# Side-chain edits in a nanobody against a Rhizopus HEPN domain-containing protein

The site on this HEPN domain-containing protein from Rhizopus poses a problem of mixed chemistry. Its largely helical surface sets carboxylates among tyrosines and aliphatic side chains, so a binder must cover nonpolar patches without stranding charged groups away from water.

Target sequence: MSFQDKDIRAFEKSFQIAADEMVYAIESQGSIYYRGDFLAASEAVHLCIDQFHDLLHSLKPDKSHIFQLKWSEPLFKLRSRLDSLPSPKDKDN

Starting nanobody (VHH): EVQLVESGGGVVQPGGSLRLSCVASRIDVELSRMAWYRQTPGNQRDWLATITPGGIKVYADSVKGRFTVSRDNAKNTVYLQMNSLRPEDTALYYCRDDRSGYWGQGTLVTVSS

Structure prediction before any mutation:
Amino acid sequence: MSFQDKDIRAFEKSFQIAADEMVYAIESQGSIYYRGDFLAASEAVHLCIDQFHDLLHSLKPDKSHIFQLKWSEPLFKLRSRLDSLPSPKDKDN
Amino acid sequence: EVQLVESGGGVVQPGGSLRLSCVASRIDVELSRMAWYRQTPGNQRDWLATITPGGIKVYADSVKGRFTVSRDNAKNTVYLQMNSLRPEDTALYYCRDDRSGYWGQGTLVTVSS
């Protein structure tokens, strides 16, 4: 497994983690669990976005183009789903 | 059946530290979303911190920078390290396994001057 293949696999794992965390947040809306679930989903999605951008700049051009084509739309949809979730109520102000 | 046993609570002065433990059985904490909550009389349980299977750690604003969640998979245990404790941190502290929805029985923390 090449150095770049390991980085792509790490991104793929981060995307699956973010998708899983999103399910928890969607399902816990309106409950005492939502604030923690939303924050975990938000952190997971933003880490995934950061890794996506890092890879676009570090991969060789051929791999970067293929990677962008495969992952831009799924990542955009995941981000959009997060943005559509209600902001959690802050109980610790 | 899932069992969660909290320990490590006690009486401490403001500015002090405590480390809470949550020993789990019949689940693997490594594969679980584990969270800490606290409760004062007459109030709902307040979320404090979550550690996910992916290793993401998130905190409520009131404890960020003072509390740290962690786990030891070999001991099947989740921890809450509490530093710079304040009187308002006095509460019954619970761990919860989000997959099963089960709660521990709680451990009492009292911060008094």

Each chain is numbered sequentially, without an antibody numbering scheme. Every complex here is modeled, and every binding outcome is predicted rather than measured. Each mutant is built from and compared with the incumbent, the best design so far, and all edits are in the binder.

## G54N and V58I

Following G54N and V58I, predicted affinity decreases sharply. In the starting CDR2, G54 grazes target I17, while V58 rests on target L39 and A40. Both edits add bulk and may crowd the surface, but the mutant has no reliable pose to show this.

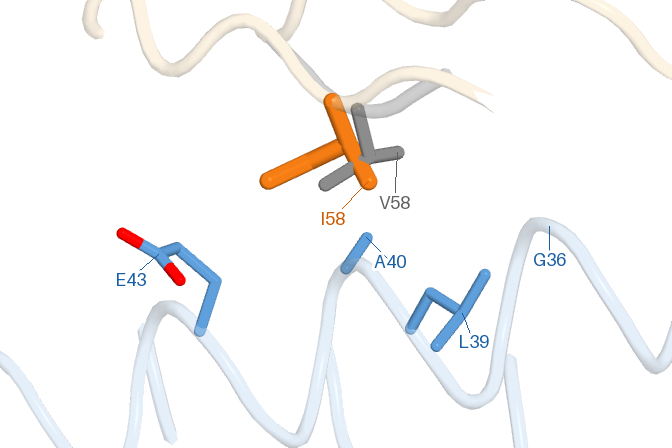
V58I near target G36, L39, A40 and E43, with the old side chain gray, the new one orange and target residues blue. The close-ups each come from a single predicted structure, whose polar contacts are dashed; only those that persist from model to model count as bonds in the text.

## D28I and K57T

The predicted effect of D28I and K57T is that binding gets much weaker. Neither position 28 in CDR1 nor position 57 in CDR2 touches the target consistently, before or after, so the contacts leave this loss unexplained.

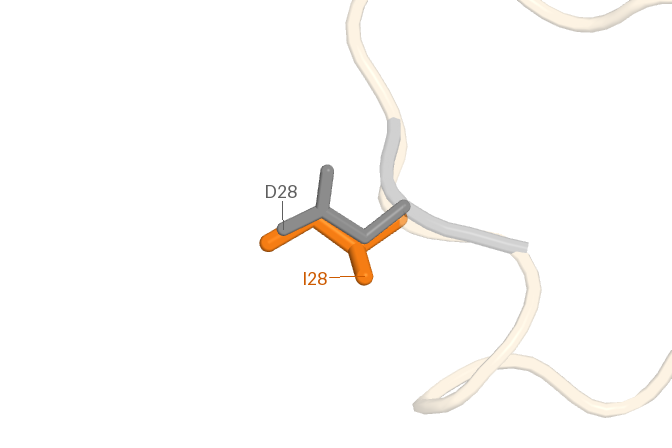
D28I, with no target residue close enough to draw.

## R33F and I56F

If R33F and I56F are made, binding is expected to be far poorer. Binder R33, in CDR1, forms salt bridges with target E21 and D37 and lies against Y24; binder I56, in CDR2, covers target E43 and A44. The mutant cannot be placed confidently. Phenylalanine offers carboxylates no hydrogen-bond donor, although either ring could be responsible.

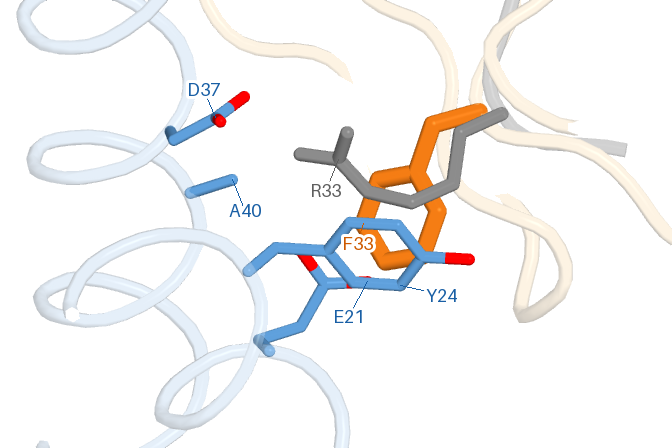
R33F overlaid on the incumbent's pose, near target E21, Y24, D37 and A40.

## R33N and I56L

Predicted affinity falls steeply after R33N and I56L, again without a dependable pose. Asparagine can donate hydrogen bonds but may be too short to span target E21 and D37. Leucine keeps position 56 nonpolar while altering the shape presented to target E43 and A44.

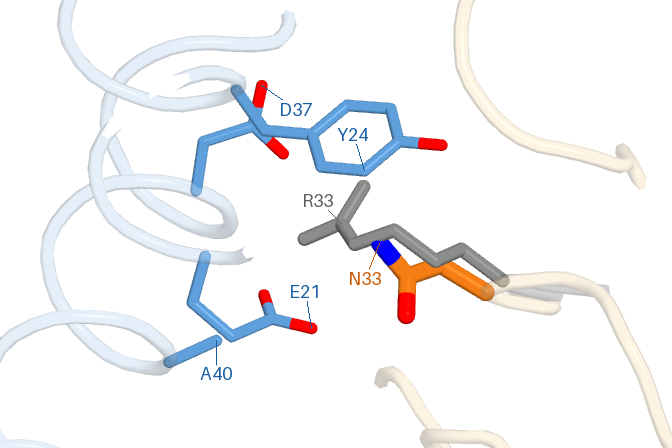
R33N overlaid on the incumbent's pose, near target E21, Y24, D37 and A40.

## R96S

The predicted effect of R96S is that binding gets stronger, and this mutant becomes the incumbent. In CDR3, R96 lies against target Y33, which serine only brushes. Binder I56, D98 and R99 gain packing on target A40, Y33 and Y24, respectively. Binder Y37 loses target Y33, and binder D61 loses its salt bridge to target R35. The benefit may come from this resettling of the interface.

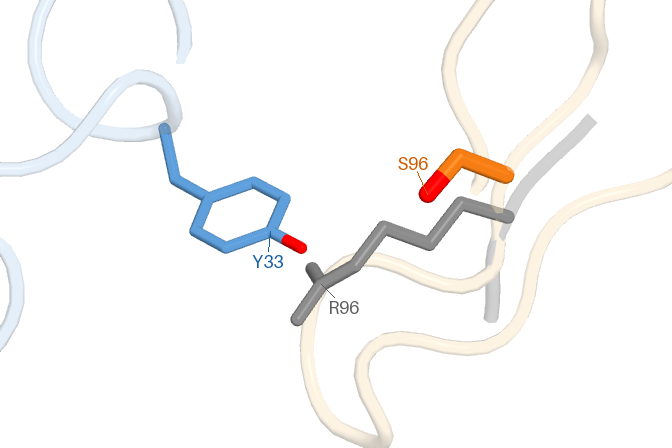
R96S beside target Y33.

## I56Y and G101Y

With I56Y and G101Y, binding is expected to be much poorer. Binder I56 had fitted against target A40, E43 and A44, and G101 in CDR3 had skimmed target Y33. No credible pose emerges, perhaps because one or both tyrosines lack room.

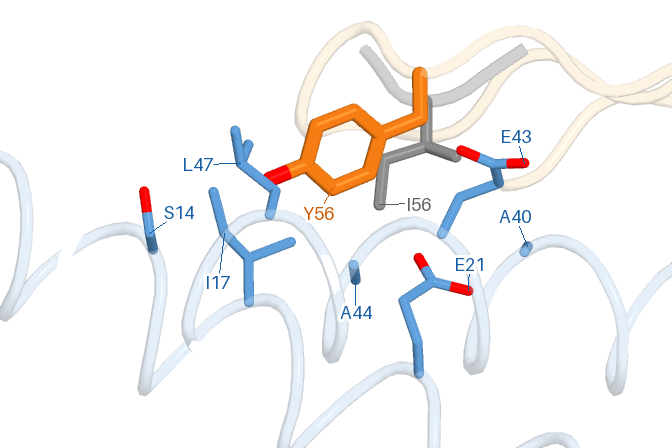
I56Y amid target S14, I17, E21, A40, E43, A44 and L47.

## G54Q and D98G

Predicted affinity increases following G54Q and D98G, and both edits carry forward. Q54 packs against target I17, which glycine scarcely reached. G98 gives up most contact with target Y33 but removes a negative charge near target D37. Binder Y37 gains target I32, while T52 and R99 lose their packing on target E21 and Y24. Added packing or relieved repulsion could explain the gain.

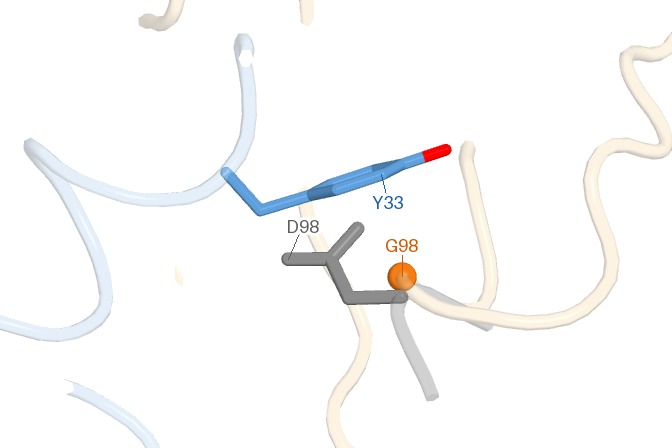
D98G beside target Y33.

## G98D and S100R

The expected effect of G98D and S100R is that binding gets neither stronger nor weaker, so the incumbent stays. D98 again meets target Y33 and sits near the like charge of D37, and binder R99 regains target Y24. Position 100 makes no lasting contact as either residue. Packing or the added arginine may offset the repulsion.

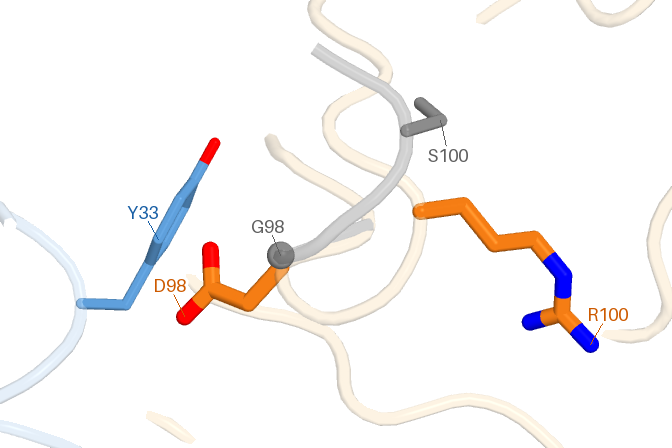
G98D and S100R, with target Y33.

## I56R and V58L

If I56R and V58L are made, binding is predicted to be far poorer. R56 replaces isoleucine's packing with salt bridges to target E21 and E43 and a hydrogen bond to the A40 backbone. L58 keeps target A40 but exchanges L39 for E43. Binder R99 gains target Y24, and binder Y37 loses I32. The new ion pairs may not repay the costs of desolvation and lost nonpolar fit.

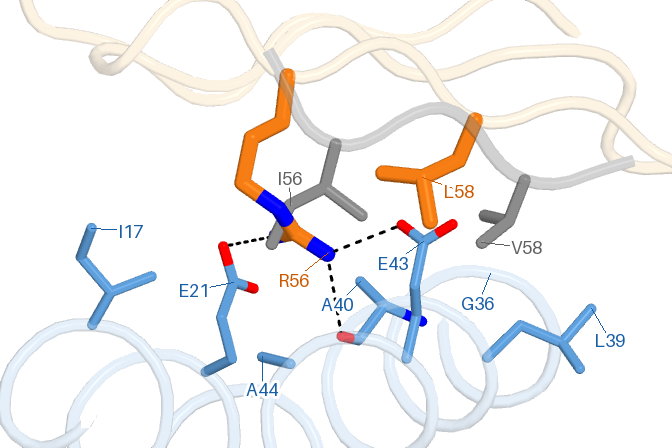
I56R and V58L near target I17, E21, G36, L39, A40, E43 and A44.

## S96R

Predicted affinity decreases greatly following S96R. Arginine restores packing on target Y33, binder Q44 takes over target I32 from binder Y37, and binder I56 reaches target L47. These contacts do not account for the loss, though it agrees with the earlier preference for serine here.

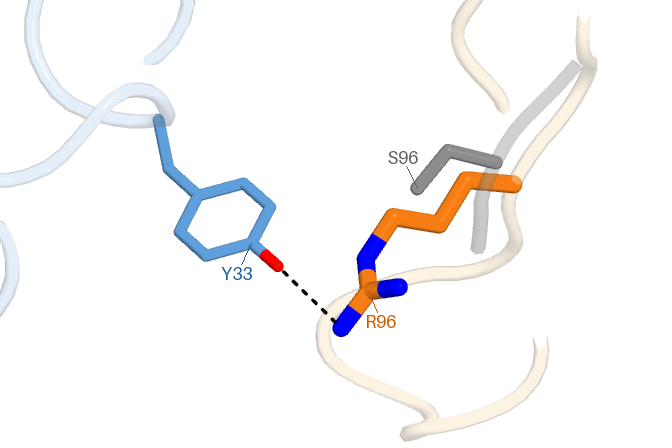
S96R beside target Y33.

## R33Q and S96R

The predicted effect of R33Q with S96R is that binding gets stronger, making this the new incumbent. Binder Q33 replaces the salt bridges to target E21 and D37 with hydrogen bonds and keeps the packing on Y24. R96 returns to target Y33, binder T52 and P53 gain target E21 and I17, and binder Q44 again replaces Y37 on target I32.

This mutant differs from the preceding one only by R33Q, so glutamine earns the credit in this background. A neutral amide may satisfy the carboxylates at a lower desolvation cost, or avoid repulsion between binder arginines 33 and 96.

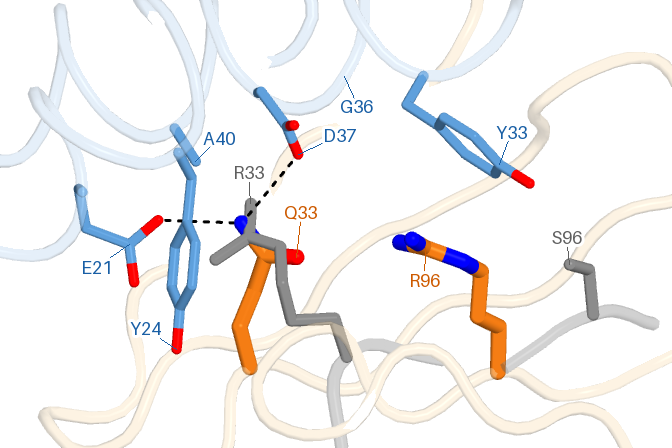
R33Q and S96R near target E21, Y24, Y33, G36, D37 and A40.

## T52I and Q54G

With T52I and Q54G, binding is expected to be better, and both edits are kept. In CDR2, I52 retains threonine's contact with target E21 and extends to I17, from which position 54 largely withdraws. Binder I56 gains target L47. Isoleucine plausibly covers the nonpolar I17 better than glutamine did, but the edits are not tested separately.

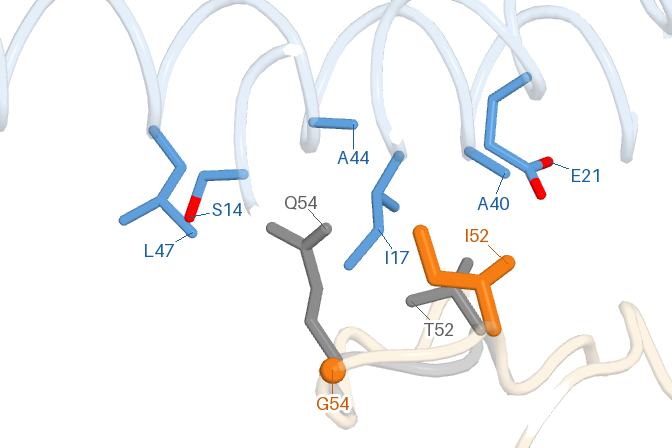
T52I and Q54G near target S14, I17, E21, A40, A44 and L47.

## T50A and V58A

Predicted affinity drops steeply after T50A and V58A. Position 50 in CDR2 loses its faint contact with target G36 and A40. A58 retains target L39 but gives up A40 and E43, and binder W47 loses its packing on target R35. The shorter side chains probably leave this helix poorly covered.

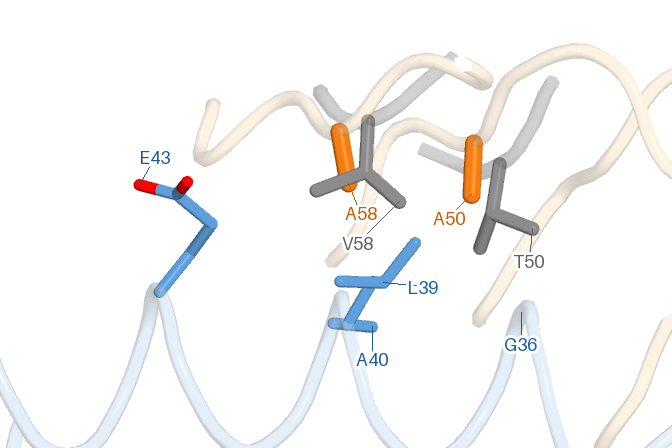
V58A and T50A near target G36, L39, A40 and E43.

## G98L

The expected effect of G98L is that binding gets far weaker. G98 only grazes target Y24 in the incumbent, and the mutant has no trustworthy pose. Since aspartate was tolerated in an earlier background, size alone is an incomplete explanation; a nonpolar branch near target D37 may be unsuitable.

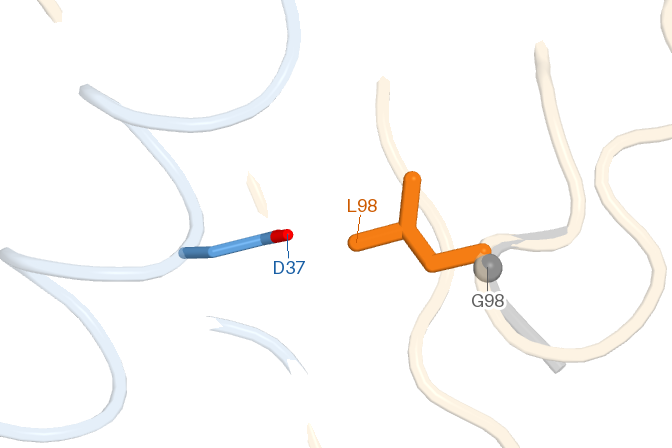
G98L overlaid on the incumbent's pose, near target D37.

## I56R and R96M

If I56R and R96M are made, binding is predicted to be much poorer. They replace side chains that lie against target E43, A44 and L47 and against target Y33, respectively, and the resulting pose is uncertain. Arginine at 56 again accompanies a large loss, but methionine may contribute.

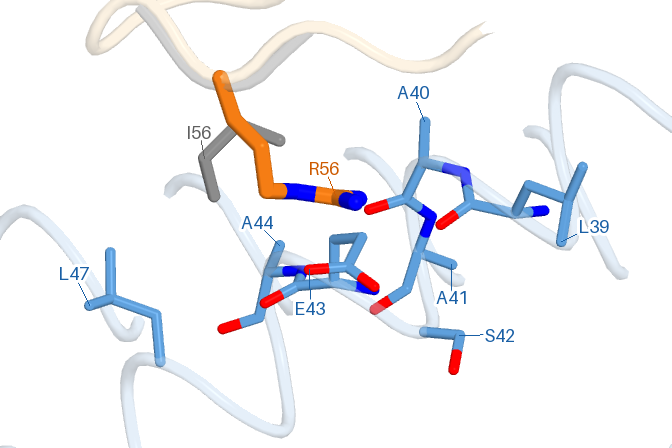
I56R overlaid on the incumbent's pose, near target L39, A40, A41, S42, E43, A44 and L47.

## Q33R and G98T

Predicted affinity decreases following Q33R and G98T. Binder R33 restores salt bridges to target E21 and D37, and T98 packs against target Y24, while binder P53 loses target I17. The result fits a preference for glutamine at 33 alongside R96, although threonine's share is unknown.

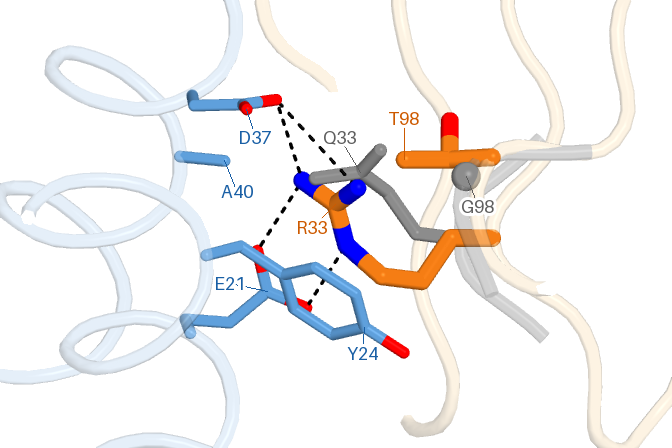
Q33R and G98T near target E21, Y24, D37 and A40.

## V58Y and G98S

The predicted effect of V58Y and G98S is that binding gets much weaker, and the mutant has no convincing pose. Tyrosine may overfill the space valine occupies against target L39, A40 and E43. Serine adds a side chain where glycine skimmed target Y24, and could also matter.

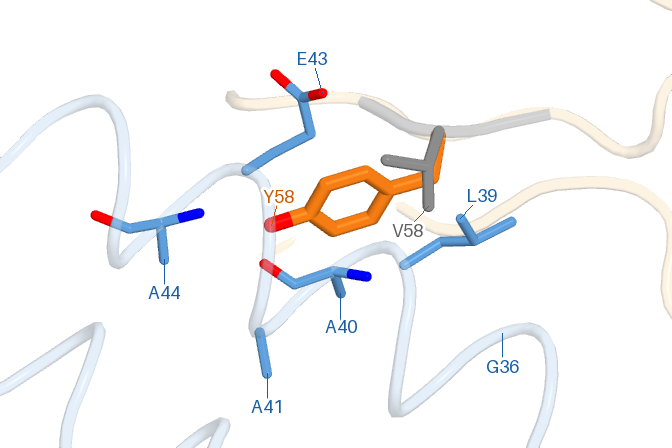
V58Y overlaid on the incumbent's pose, near target G36, L39, A40, A41, E43 and A44.

## The final design

The best design is the T52I and Q54G mutant, whose net edits from the start are R33Q, T52I and D98G. Its predicted binding is far better than the starting nanobody's, and its interface is modeled with confidence.

Final sequence: EVQLVESGGGVVQPGGSLRLSCVASRIDVELSQMAWYRQTPGNQRDWLATIIPGGIKVYADSVKGRFTVSRDNAKNTVYLQMNSLRPEDTALYYCRDGRSGYWGQGTLVTVSS

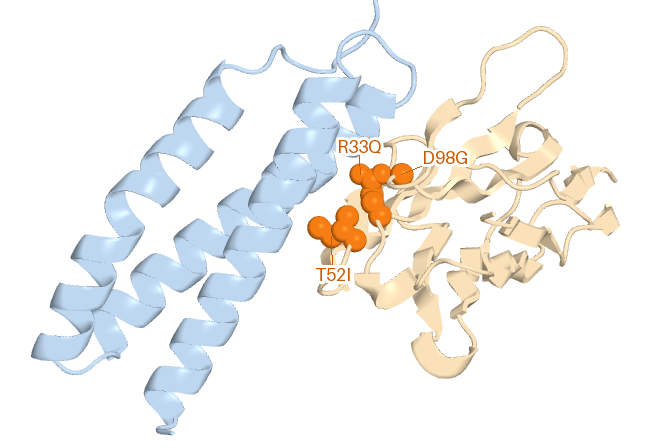
The final complex, with the target pale blue, the binder pale orange and side chains that differ from the start as orange spheres.

## What the predictions favor

At target E21, D37 and Y24, the predictions favor a neutral hydrogen-bonding side chain with enough reach, namely glutamine at binder position 33. Along the helices they favor compact nonpolar groups: binder I52 and P53 against target I17, I56 against E43, A44 and L47, and V58 against L39, A40 and E43. Every replacement of I56 or V58 accompanies a large predicted loss, though always with a second edit.

The framework completes the modeled interface. Binder W47 covers target R35, G36 and L39, binder D61 pairs with target R35, and binder Q44 meets target I32. Binder Y37, W103 and R96 gather around target Y33.

Position 98 carries glycine in the best design, tolerates aspartate in one background and disfavors leucine. The predictions also argue against arginines at both 33 and 96, against aromatic bulk or truncation in place of the snug CDR2 side chains, and against assuming that an added salt bridge will strengthen predicted binding.